# Shaping a minibinder against a bacterial sigma factor

The target is a bacterial RNA polymerase sigma factor of the sigma-70 family, or possibly one domain of it. The site is a mostly helical surface that mixes hydrophobic and charged side chains, and a 72-residue minibinder meets it mainly with its first two helices.

Target sequence: MNKKQLFEQFITNKDNLDQAFRFAFTYTKNQQDAEDVVSESVIKALRSIHKLKNTQYLKTWFYKIIINTALTQLEKNKKVVVTDYETLDDLQSISDDYSNISFTQMIQHLDENYRVIIVLRFFERLQIKEISQLLDLNENTVKTRLYRALELLKIDMEEVDV

Starting binder: EESEEELDKAIFSVLKALVDPLAESKNPKPSPIQWNIAEKLAKRLIKNGDREILEMALEQLVYLEKIRKKLQ

Co-folded model of the target and the binder:
């Protein structure tokens, strides 16, 4: 089993993932920030797992990544300190365990033409030809709208210029 | 060292390993933490991935949304 597969097995184990979260939480003291730290740490670990020479230290090695990631986030938050804030977010996070941005919320700001194409392709799992027949559009128009919808969705996931 | 494509594939492998057990279960009981981390990994791939990776990550978000509707 290669090192990436070993890390994948480690981090996708529910108990290990929960433990990593609780460890990050001791630094961040709110759920959203702890989840950010863990997800970023997973990405960093996958980027650098090839540098781990002895896999028996996998957990300790990963926890060092969590510490560094959490401290960096705390410094970033310190520089952006505004008086209002994270206490209110903590209360909302506790009351809504599955609530981040849902798929439905993510596509809600797209124009209807694009929303319909994404829903039909990914939620209803229709092929391009089936969508073409359903909407009375040629297949090239369906493909073009699908790809534009994906690009618009990618832009909405980034910071927006005003 | 590793390309960004190889990294994105590894991120997707973790994402899929988190989502597959939930999608295959008739009575899924997701941990809120597993759910939220899976969503964050998917959003990372949508933001940074090429078109193919973006489409695969969106499929995982659709699975998560379907599971969410069953829980509500």
């Amino acid at each position: 089993m290669n090192k990436k597969q070993l890390f994948e097995q480690f981090i996708t184990n529910k108990d290990n993932l929960d433990q990593a979260f609780r460890f990050a939480f001791t630094y961040t003291k709110n759920q959203q920030d702890a989840e950010d730290v863990v997800s970023e740490s997973v990405i960093k670990a996958l980027r650098s797992i090839h540098k781990l020479k002895n896999t028996q230290y996998l957990k300790t090695w990963f926890y060092k990544i969590i510490i560094n990631t959490a401290l960096t986030q705390l410094e970033k938050n310190k520089k952006v300190v505004v008086t209002d804030y994270e206490t209110l977010d903590d209360l909302q996070s506790i009351s809504d365990d599955y609530s981040n941005i849902s798929f439905t919320q993510m596509i809600q700001h797209l124009d209807e033409n694009y929303r319909v194409i994404i829903v039909l392709r990914f939620f209803e799992r229709l092929q391009i030809k089936e969508i073409s027949q359903l909407l009375d559009l040629n297949e090239n128009t369906v493909k073009t709208r699908l790809y534009r919808a994906l690009e618009l969705l990618k832009i909405d996931m980034e910071e927006v210029d005003v | 060292e590793e390309s960004e494509e190889e990294l994105d594939k590894a991120i997707f492998s973790v994402l899929k390993a988190l989502v597959d057990p939930l999608a295959e279960s008739k009575n899924p009981k997701p941990s809120p933490i597993q759910w939220n981390i899976a969503e964050k990994l998917a959003k990372r791939l949508i933001k940074n991935g090429d078109r193919e990776i973006l489409e695969m990550a969106l499929e995982q978000l659709v699975y998560l949304e379907k599971i969410r509707k069953k829980l509500q």

All structures here are computer models, and every effect on binding is predicted from them, not measured. Each trial alters the baseline, the best design so far.

## The two contact helices

Problem: Binder Pro21, in helix 1, has no steady contact with the target. What does P21V do?

Solution: The variant outperforms the start in silico and becomes the baseline. Val21 only grazes target Thr12, while binder Ile37 gains contact with target Glu35. Proline lacks the backbone hydrogen that helices use, so replacing it may steady helix 1.

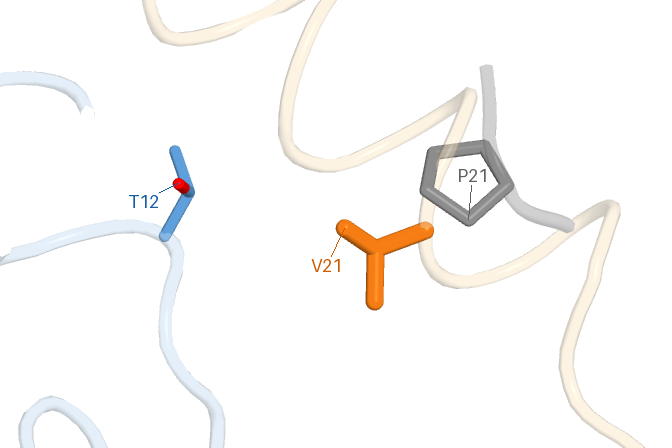
P21V near target Thr12, with the old side chain gray, the new one orange and target residues blue. The close-ups each come from a single predicted structure, whose polar contacts are dashed; only those that persist from model to model count as bonds in the text.

Problem: In helix 2, binder Trp35 has no steady partner, while Lys40 lies against target Glu35, Asp36 and Ser39, forming a salt bridge to Asp36. How do W35Y and K40R fare together?

Solution: They tie with the baseline in silico and are not kept. Tyr35 meets target Tyr98, and Arg40 bridges both Glu35 and Asp36. The added contacts bring no net predicted gain.

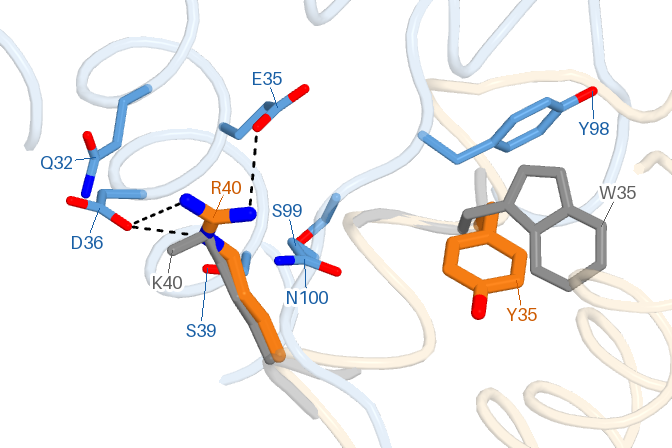
K40R and W35Y, with target Glu35, Asp36, Ser39 and Tyr98.

Problem: Binder Ala17 in helix 1 rests on target Glu8 and Thr12. Binder Arg44 in helix 2 touches target Ile43, near the like-charged Arg47. What follows from A17G with R44F?

Solution: The pair is predicted to bind worse, and the model cannot place the binder reliably. Glycine may loosen the helix, or phenylalanine may fit poorly, but there are no dependable contacts to judge by.

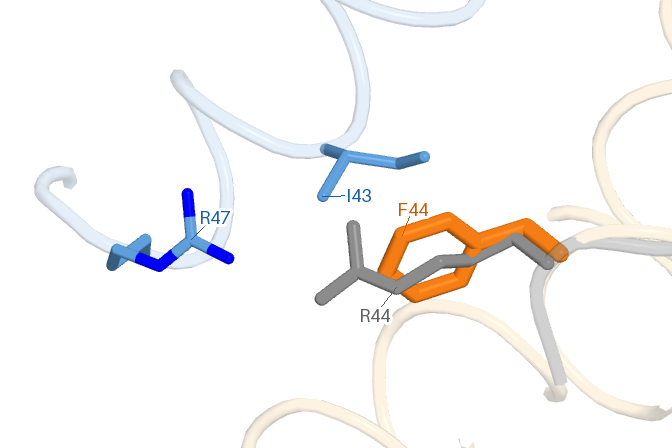
R44F, with target Ile43 and Arg47.

Problem: Binder Ile11 in helix 1 contacts target Ile43 and Leu46. Loop residue Ser31 touches target Lys14 and hydrogen-bonds to Asp18 and, through backbone, to Tyr98. What about I11V with S31A?

Solution: Predicted binding is about the same, so the baseline stands. Val11 keeps Leu46, and Ala31 has no steady contact. New contacts from binder Ala10 to target Lys4 and binder Leu41 to target Ser39 may offset the losses.

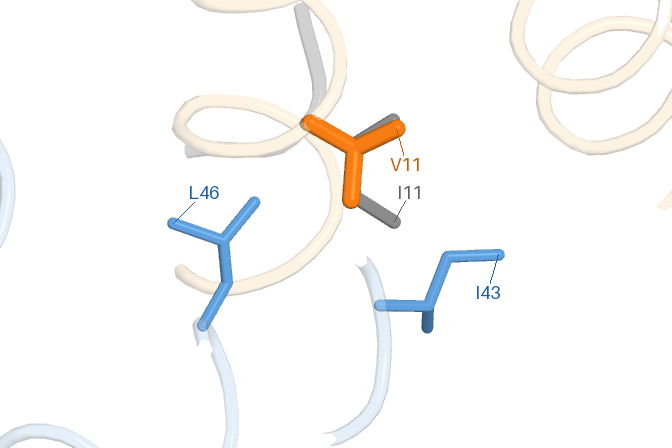
I11V, with target Ile43 and Leu46.

Problem: Binder Gln34 in helix 2 lies against target Lys14 and Leu17. Does Q34M matter?

Solution: The variant draws level in silico and is set aside. Met34 touches the same residues, so a flexible side chain of similar length seems an adequate substitute in this pose.

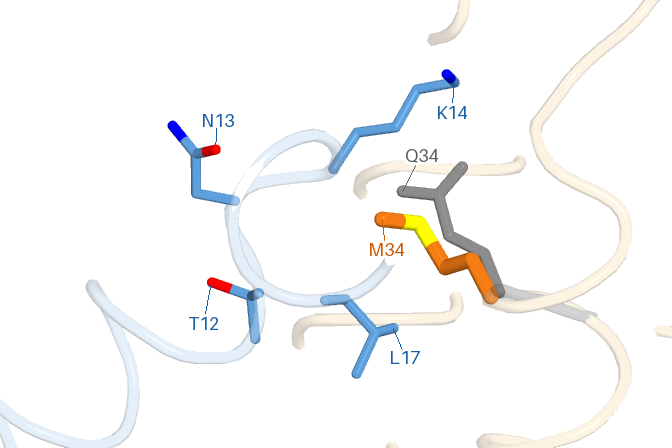
Q34M, with target Lys14 and Leu17.

Problem: Binder Arg44 sits on target Ile43 near Arg47, and Glu65 in helix 3 has no steady target contact. How does R44K with E65I compare?

Solution: It underperforms in silico, and its pose is uncertain. Both replacements of Arg44 accompany this problem, hinting that arginine is useful here despite the nearby positive charge. Each came with another change, however, so the cause is unresolved.

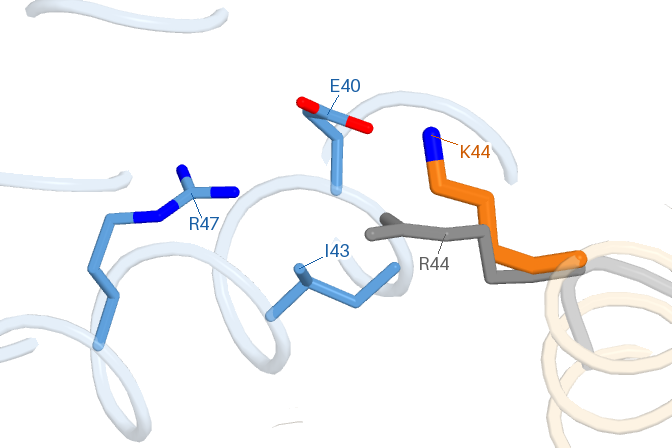
R44K, with target Glu40, Ile43 and Arg47.

Problem: Binder Leu41 in helix 2 contacts target Ile43, while Glu55 in helix 3 has no steady partner. What comes of L41F with E55Q?

Solution: The design is predicted to bind about as well and is not adopted. Phe41 spreads across target Ser39, Val42 and Ile43, and Gln55 stays unengaged. The pose shifts and binder Lys40 stops packing against target Asp36, perhaps cancelling any benefit from the ring.

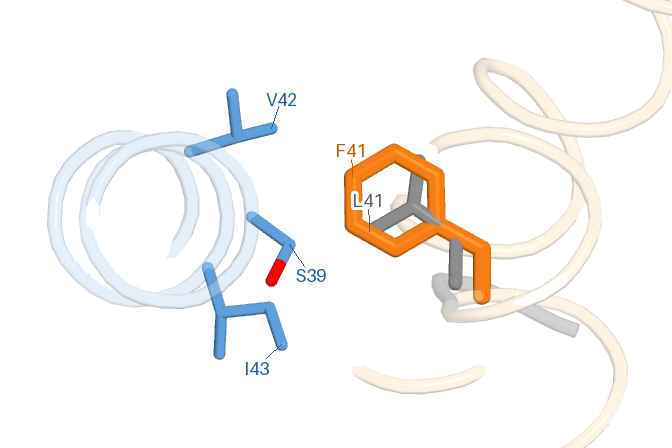
L41F, with target Ser39, Val42 and Ile43.

## The loops and the neighboring helical faces

Problem: In the current baseline, neither Glu2 at the binder's N terminus nor Pro30 in the loop before helix 2 holds a steady target contact. What do E2I and P30R do?

Solution: Together they are predicted to bind better and form the new baseline. In a shifted pose, Ile2 leans on target Arg47, Arg30 makes a backbone hydrogen bond with target Lys14, and binder Gln34 bonds to the backbone of target Thr12. Either change, or the repositioning, could be responsible.

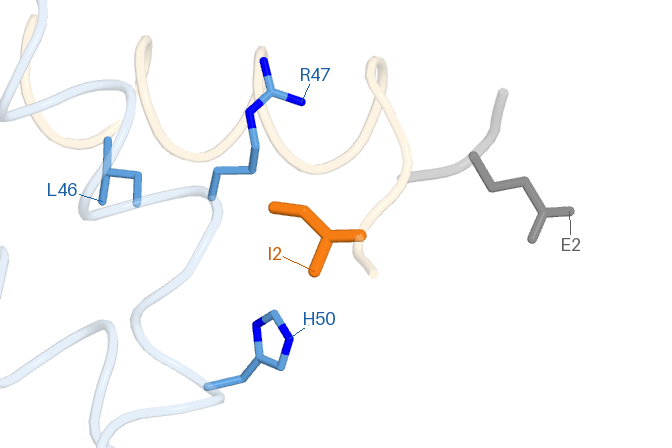
E2I, with the old binder laid onto the new pose, beside target Leu46, Arg47 and His50.

Problem: Binder Leu18 in helix 1 rests on target Thr12, and Ile37 in helix 2 spans target Leu17, Glu35, Val38 and Ser39. What is the effect of L18V with I37T?

Solution: The pair underperforms in silico by a wide margin. Val18 just brushes Thr12, Thr37 scarcely reaches Leu17 and Val38, and binder Leu7 loses target Ile43. The shorter side chains probably leave the interface underfilled, though their individual costs are unknown.

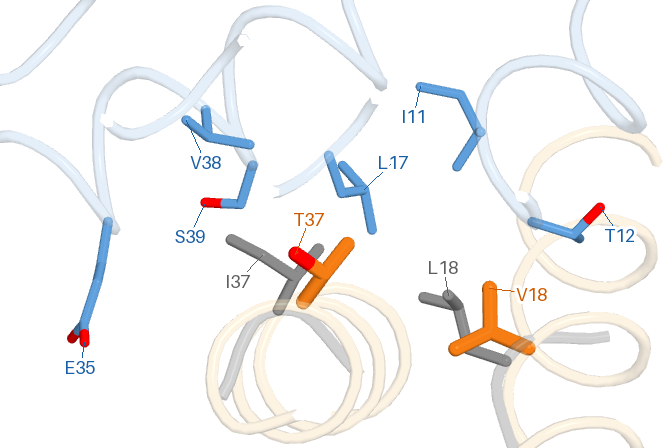
I37T and L18V, with target Thr12, Leu17, Glu35, Val38 and Ser39.

Problem: Binder Lys40 lies along target Glu35, Asp36 and Ser39, with a salt bridge to Asp36, and binder Glu55 has no steady contact. How does K40R fare with E55K?

Solution: This design is predicted to bind far better and becomes the baseline. Arg40 bridges both Glu35 and Asp36 and hydrogen-bonds to the backbone of target Gln32, while Lys55 finds no steady partner. Arginine's broad charged tip plausibly suits this acidic patch. Yet K40R only tied when paired with W35Y on an earlier baseline, so the pose or the charge reversal at 55 may also matter.

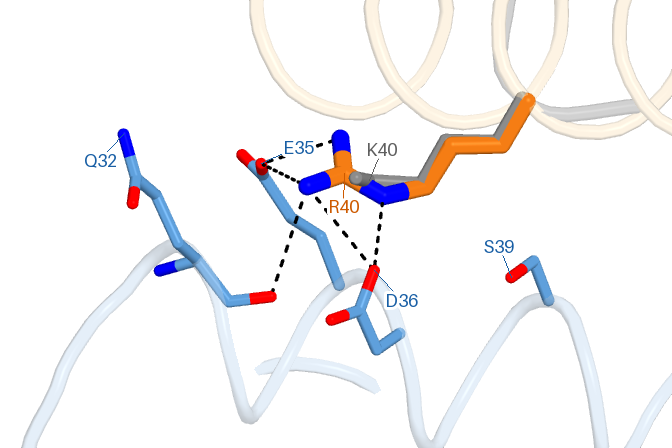
K40R, with target Gln32, Glu35, Asp36 and Ser39.

## The start of helix 2 and the face of helix 1

Problem: Binder Ile33 contacts target Leu17 and Phe21. Its neighbor Gln34 touches target Lys14 and Leu17 and bonds to the Thr12 backbone. What happens with I33T and Q34F?

Solution: The combination is predicted to bind much worse. Thr33 keeps only Phe21, and Phe34 retains the packing without the hydrogen bond. Binder Ser31 loses target Lys14, and binder Ile37 loses target Glu35 and Ser39, suggesting that this whole region sits less snugly.

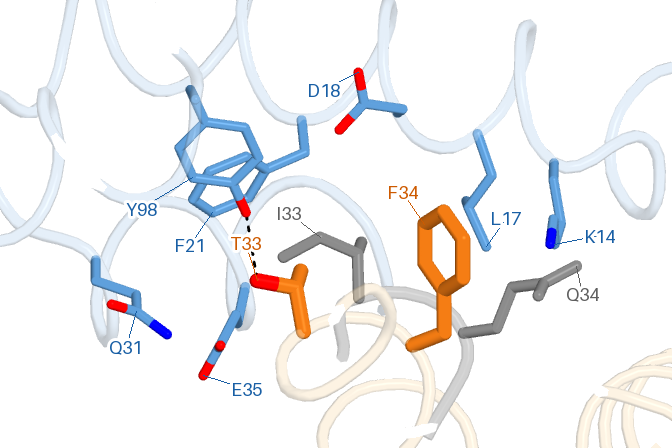
Q34F and I33T, with target Lys14, Leu17, Phe21 and Glu35.

Problem: With binder Ile33 resting on target Leu17 and Phe21, what does I33Y alone do?

Solution: It underperforms in silico. Tyr33 hydrogen-bonds to target Asp18 and touches Phe21 and Glu35, but leaves Leu17. Binder Gln34 trades the Thr12 backbone for Asp18, and binder Ser31 loses target Lys14. The new polar contacts apparently do not repay the disturbed fit.

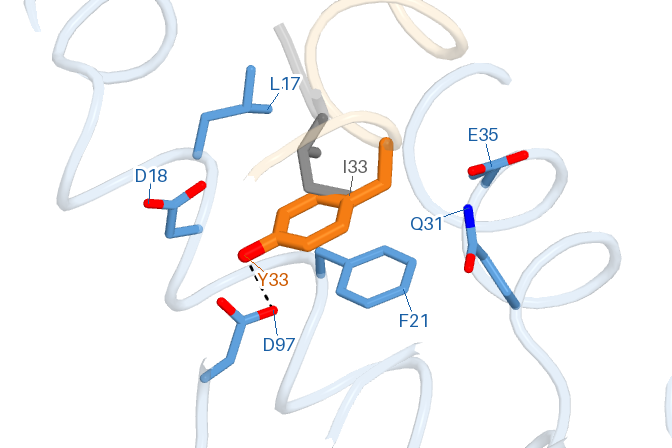
I33Y, with target Leu17, Asp18, Phe21 and Glu35.

Problem: Binder Ser13 in helix 1 hydrogen-bonds to target Glu8. How does S13D compare?

Solution: It matches the baseline in silico and is not kept. Asp13 replaces the bond with a negative charge close to Glu8. The contacts do not explain why this is tolerated.

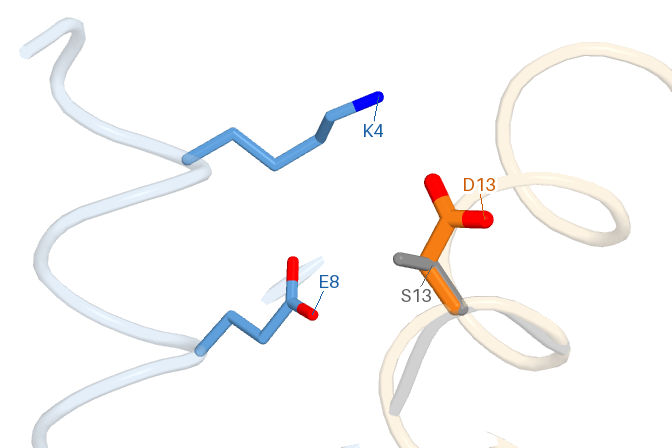
S13D, with target Lys4 and Glu8.

Problem: Binder Glu1 has no steady partner, while Gln34 bonds to the target's Thr12 backbone and touches Lys14 and Leu17. What results from E1H with Q34F?

Solution: The variant underperforms badly in silico. His1 only skims target His50. Phe34 lies against Thr12, Lys14 and Leu17 but cannot supply the hydrogen bond, and binder Ser31 loses Lys14. Suspicion falls on Q34F, though His1 may contribute.

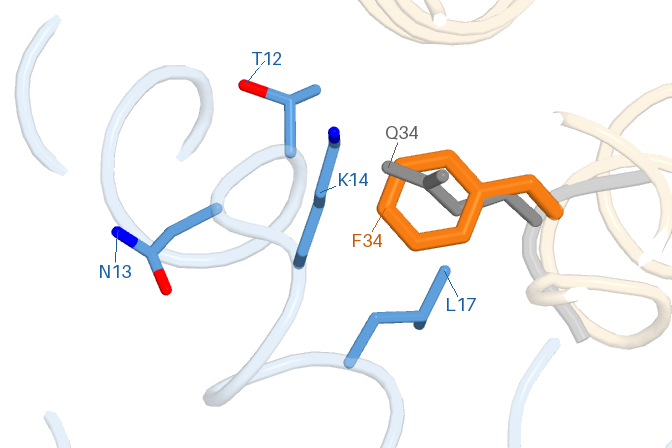
Q34F, with target Thr12, Lys14 and Leu17.

Problem: Binder Ala17 touches target Glu8 and Thr12, and binder Ile33 touches target Leu17 and Phe21. What do A17K and I33T do together?

Solution: They are predicted to bind worse. The pose shifts, with Lys17 keeping only Thr12 and Thr33 retaining both partners. Lysine may be too long for its spot, or threonine too polar for its hydrophobic neighbors.

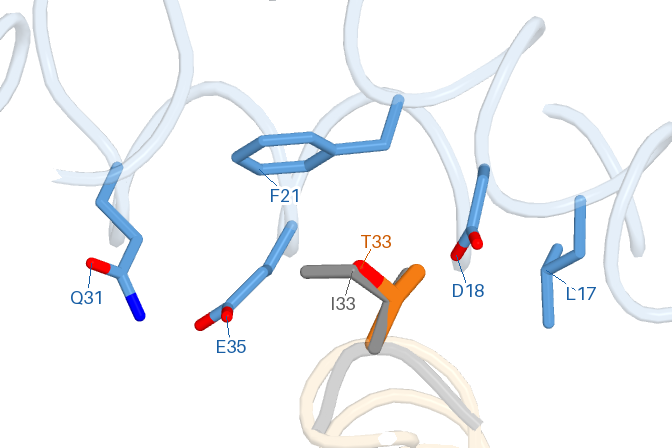
I33T, with target Leu17 and Phe21.

Problem: Binder Gln34 contacts target Lys14, Leu17 and the Thr12 backbone. What does Q34F do by itself?

Solution: It underperforms in silico, though less than when paired with I33T or E1H. Phe34 keeps Lys14 and Leu17, and binder Ile33 gains target Ile94, but the Thr12 bond and binder Ser31's contact with Lys14 disappear. Methionine was tolerated before the baseline had that bond, so the lost bond, the rigid ring or both may account for the drop.

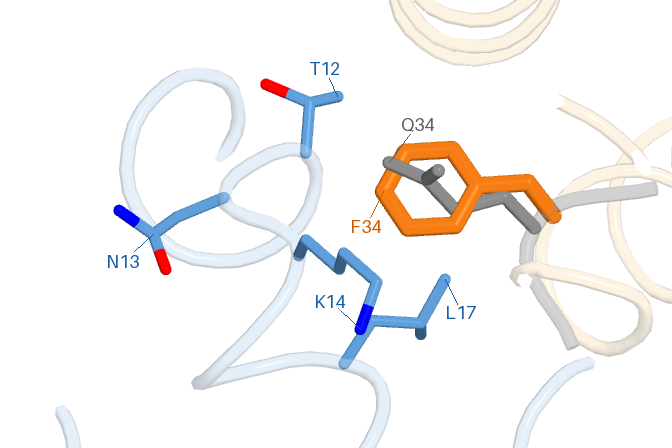
Q34F alone, with target Thr12, Asn13, Lys14 and Leu17.

## The whole interface

The best design carries E2I, P21V, P30R, K40R and E55K. It has a confidently modelled interface and is predicted to bind far better than the start.

Final binder: EISEEELDKAIFSVLKALVDVLAESKNPKRSPIQWNIAERLAKRLIKNGDREILKMALEQLVYLEKIRKKLQ

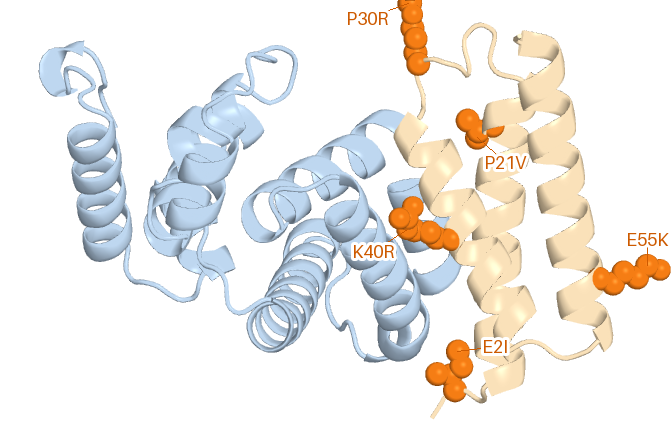
The final complex, with the target pale blue, the binder pale orange and side chains that differ from the start as orange spheres.

The predictions favor hydrophobic coverage along both contact helices. Binder Leu7, Ala10, Ile11, Val14 and Leu41 cover target Ile43 and Leu46, with some apparent freedom in size at 11 and 41. Binder Leu18 meets target Thr12, while Ile33 and Ile37 cover target Leu17, Phe21 and Val38. Full-sized aliphatic side chains seem preferred at these positions, with alanine at 17 and valine over proline at 21.

Around that packing, the favored design places Arg40 against target Glu35 and Asp36, accompanied by Lys55 away from the interface. Binder Gln34 bonds to the target's Thr12 backbone, Arg30 engages target Lys14, and Ile2 and Glu4 meet target Arg47.

The predictions discourage phenylalanine at 34, tyrosine at 33 and shortening 18 and 37 together. Less certainly, since these changes came only in pairs, they argue against threonine at 33 and against replacing Ala17 or Arg44.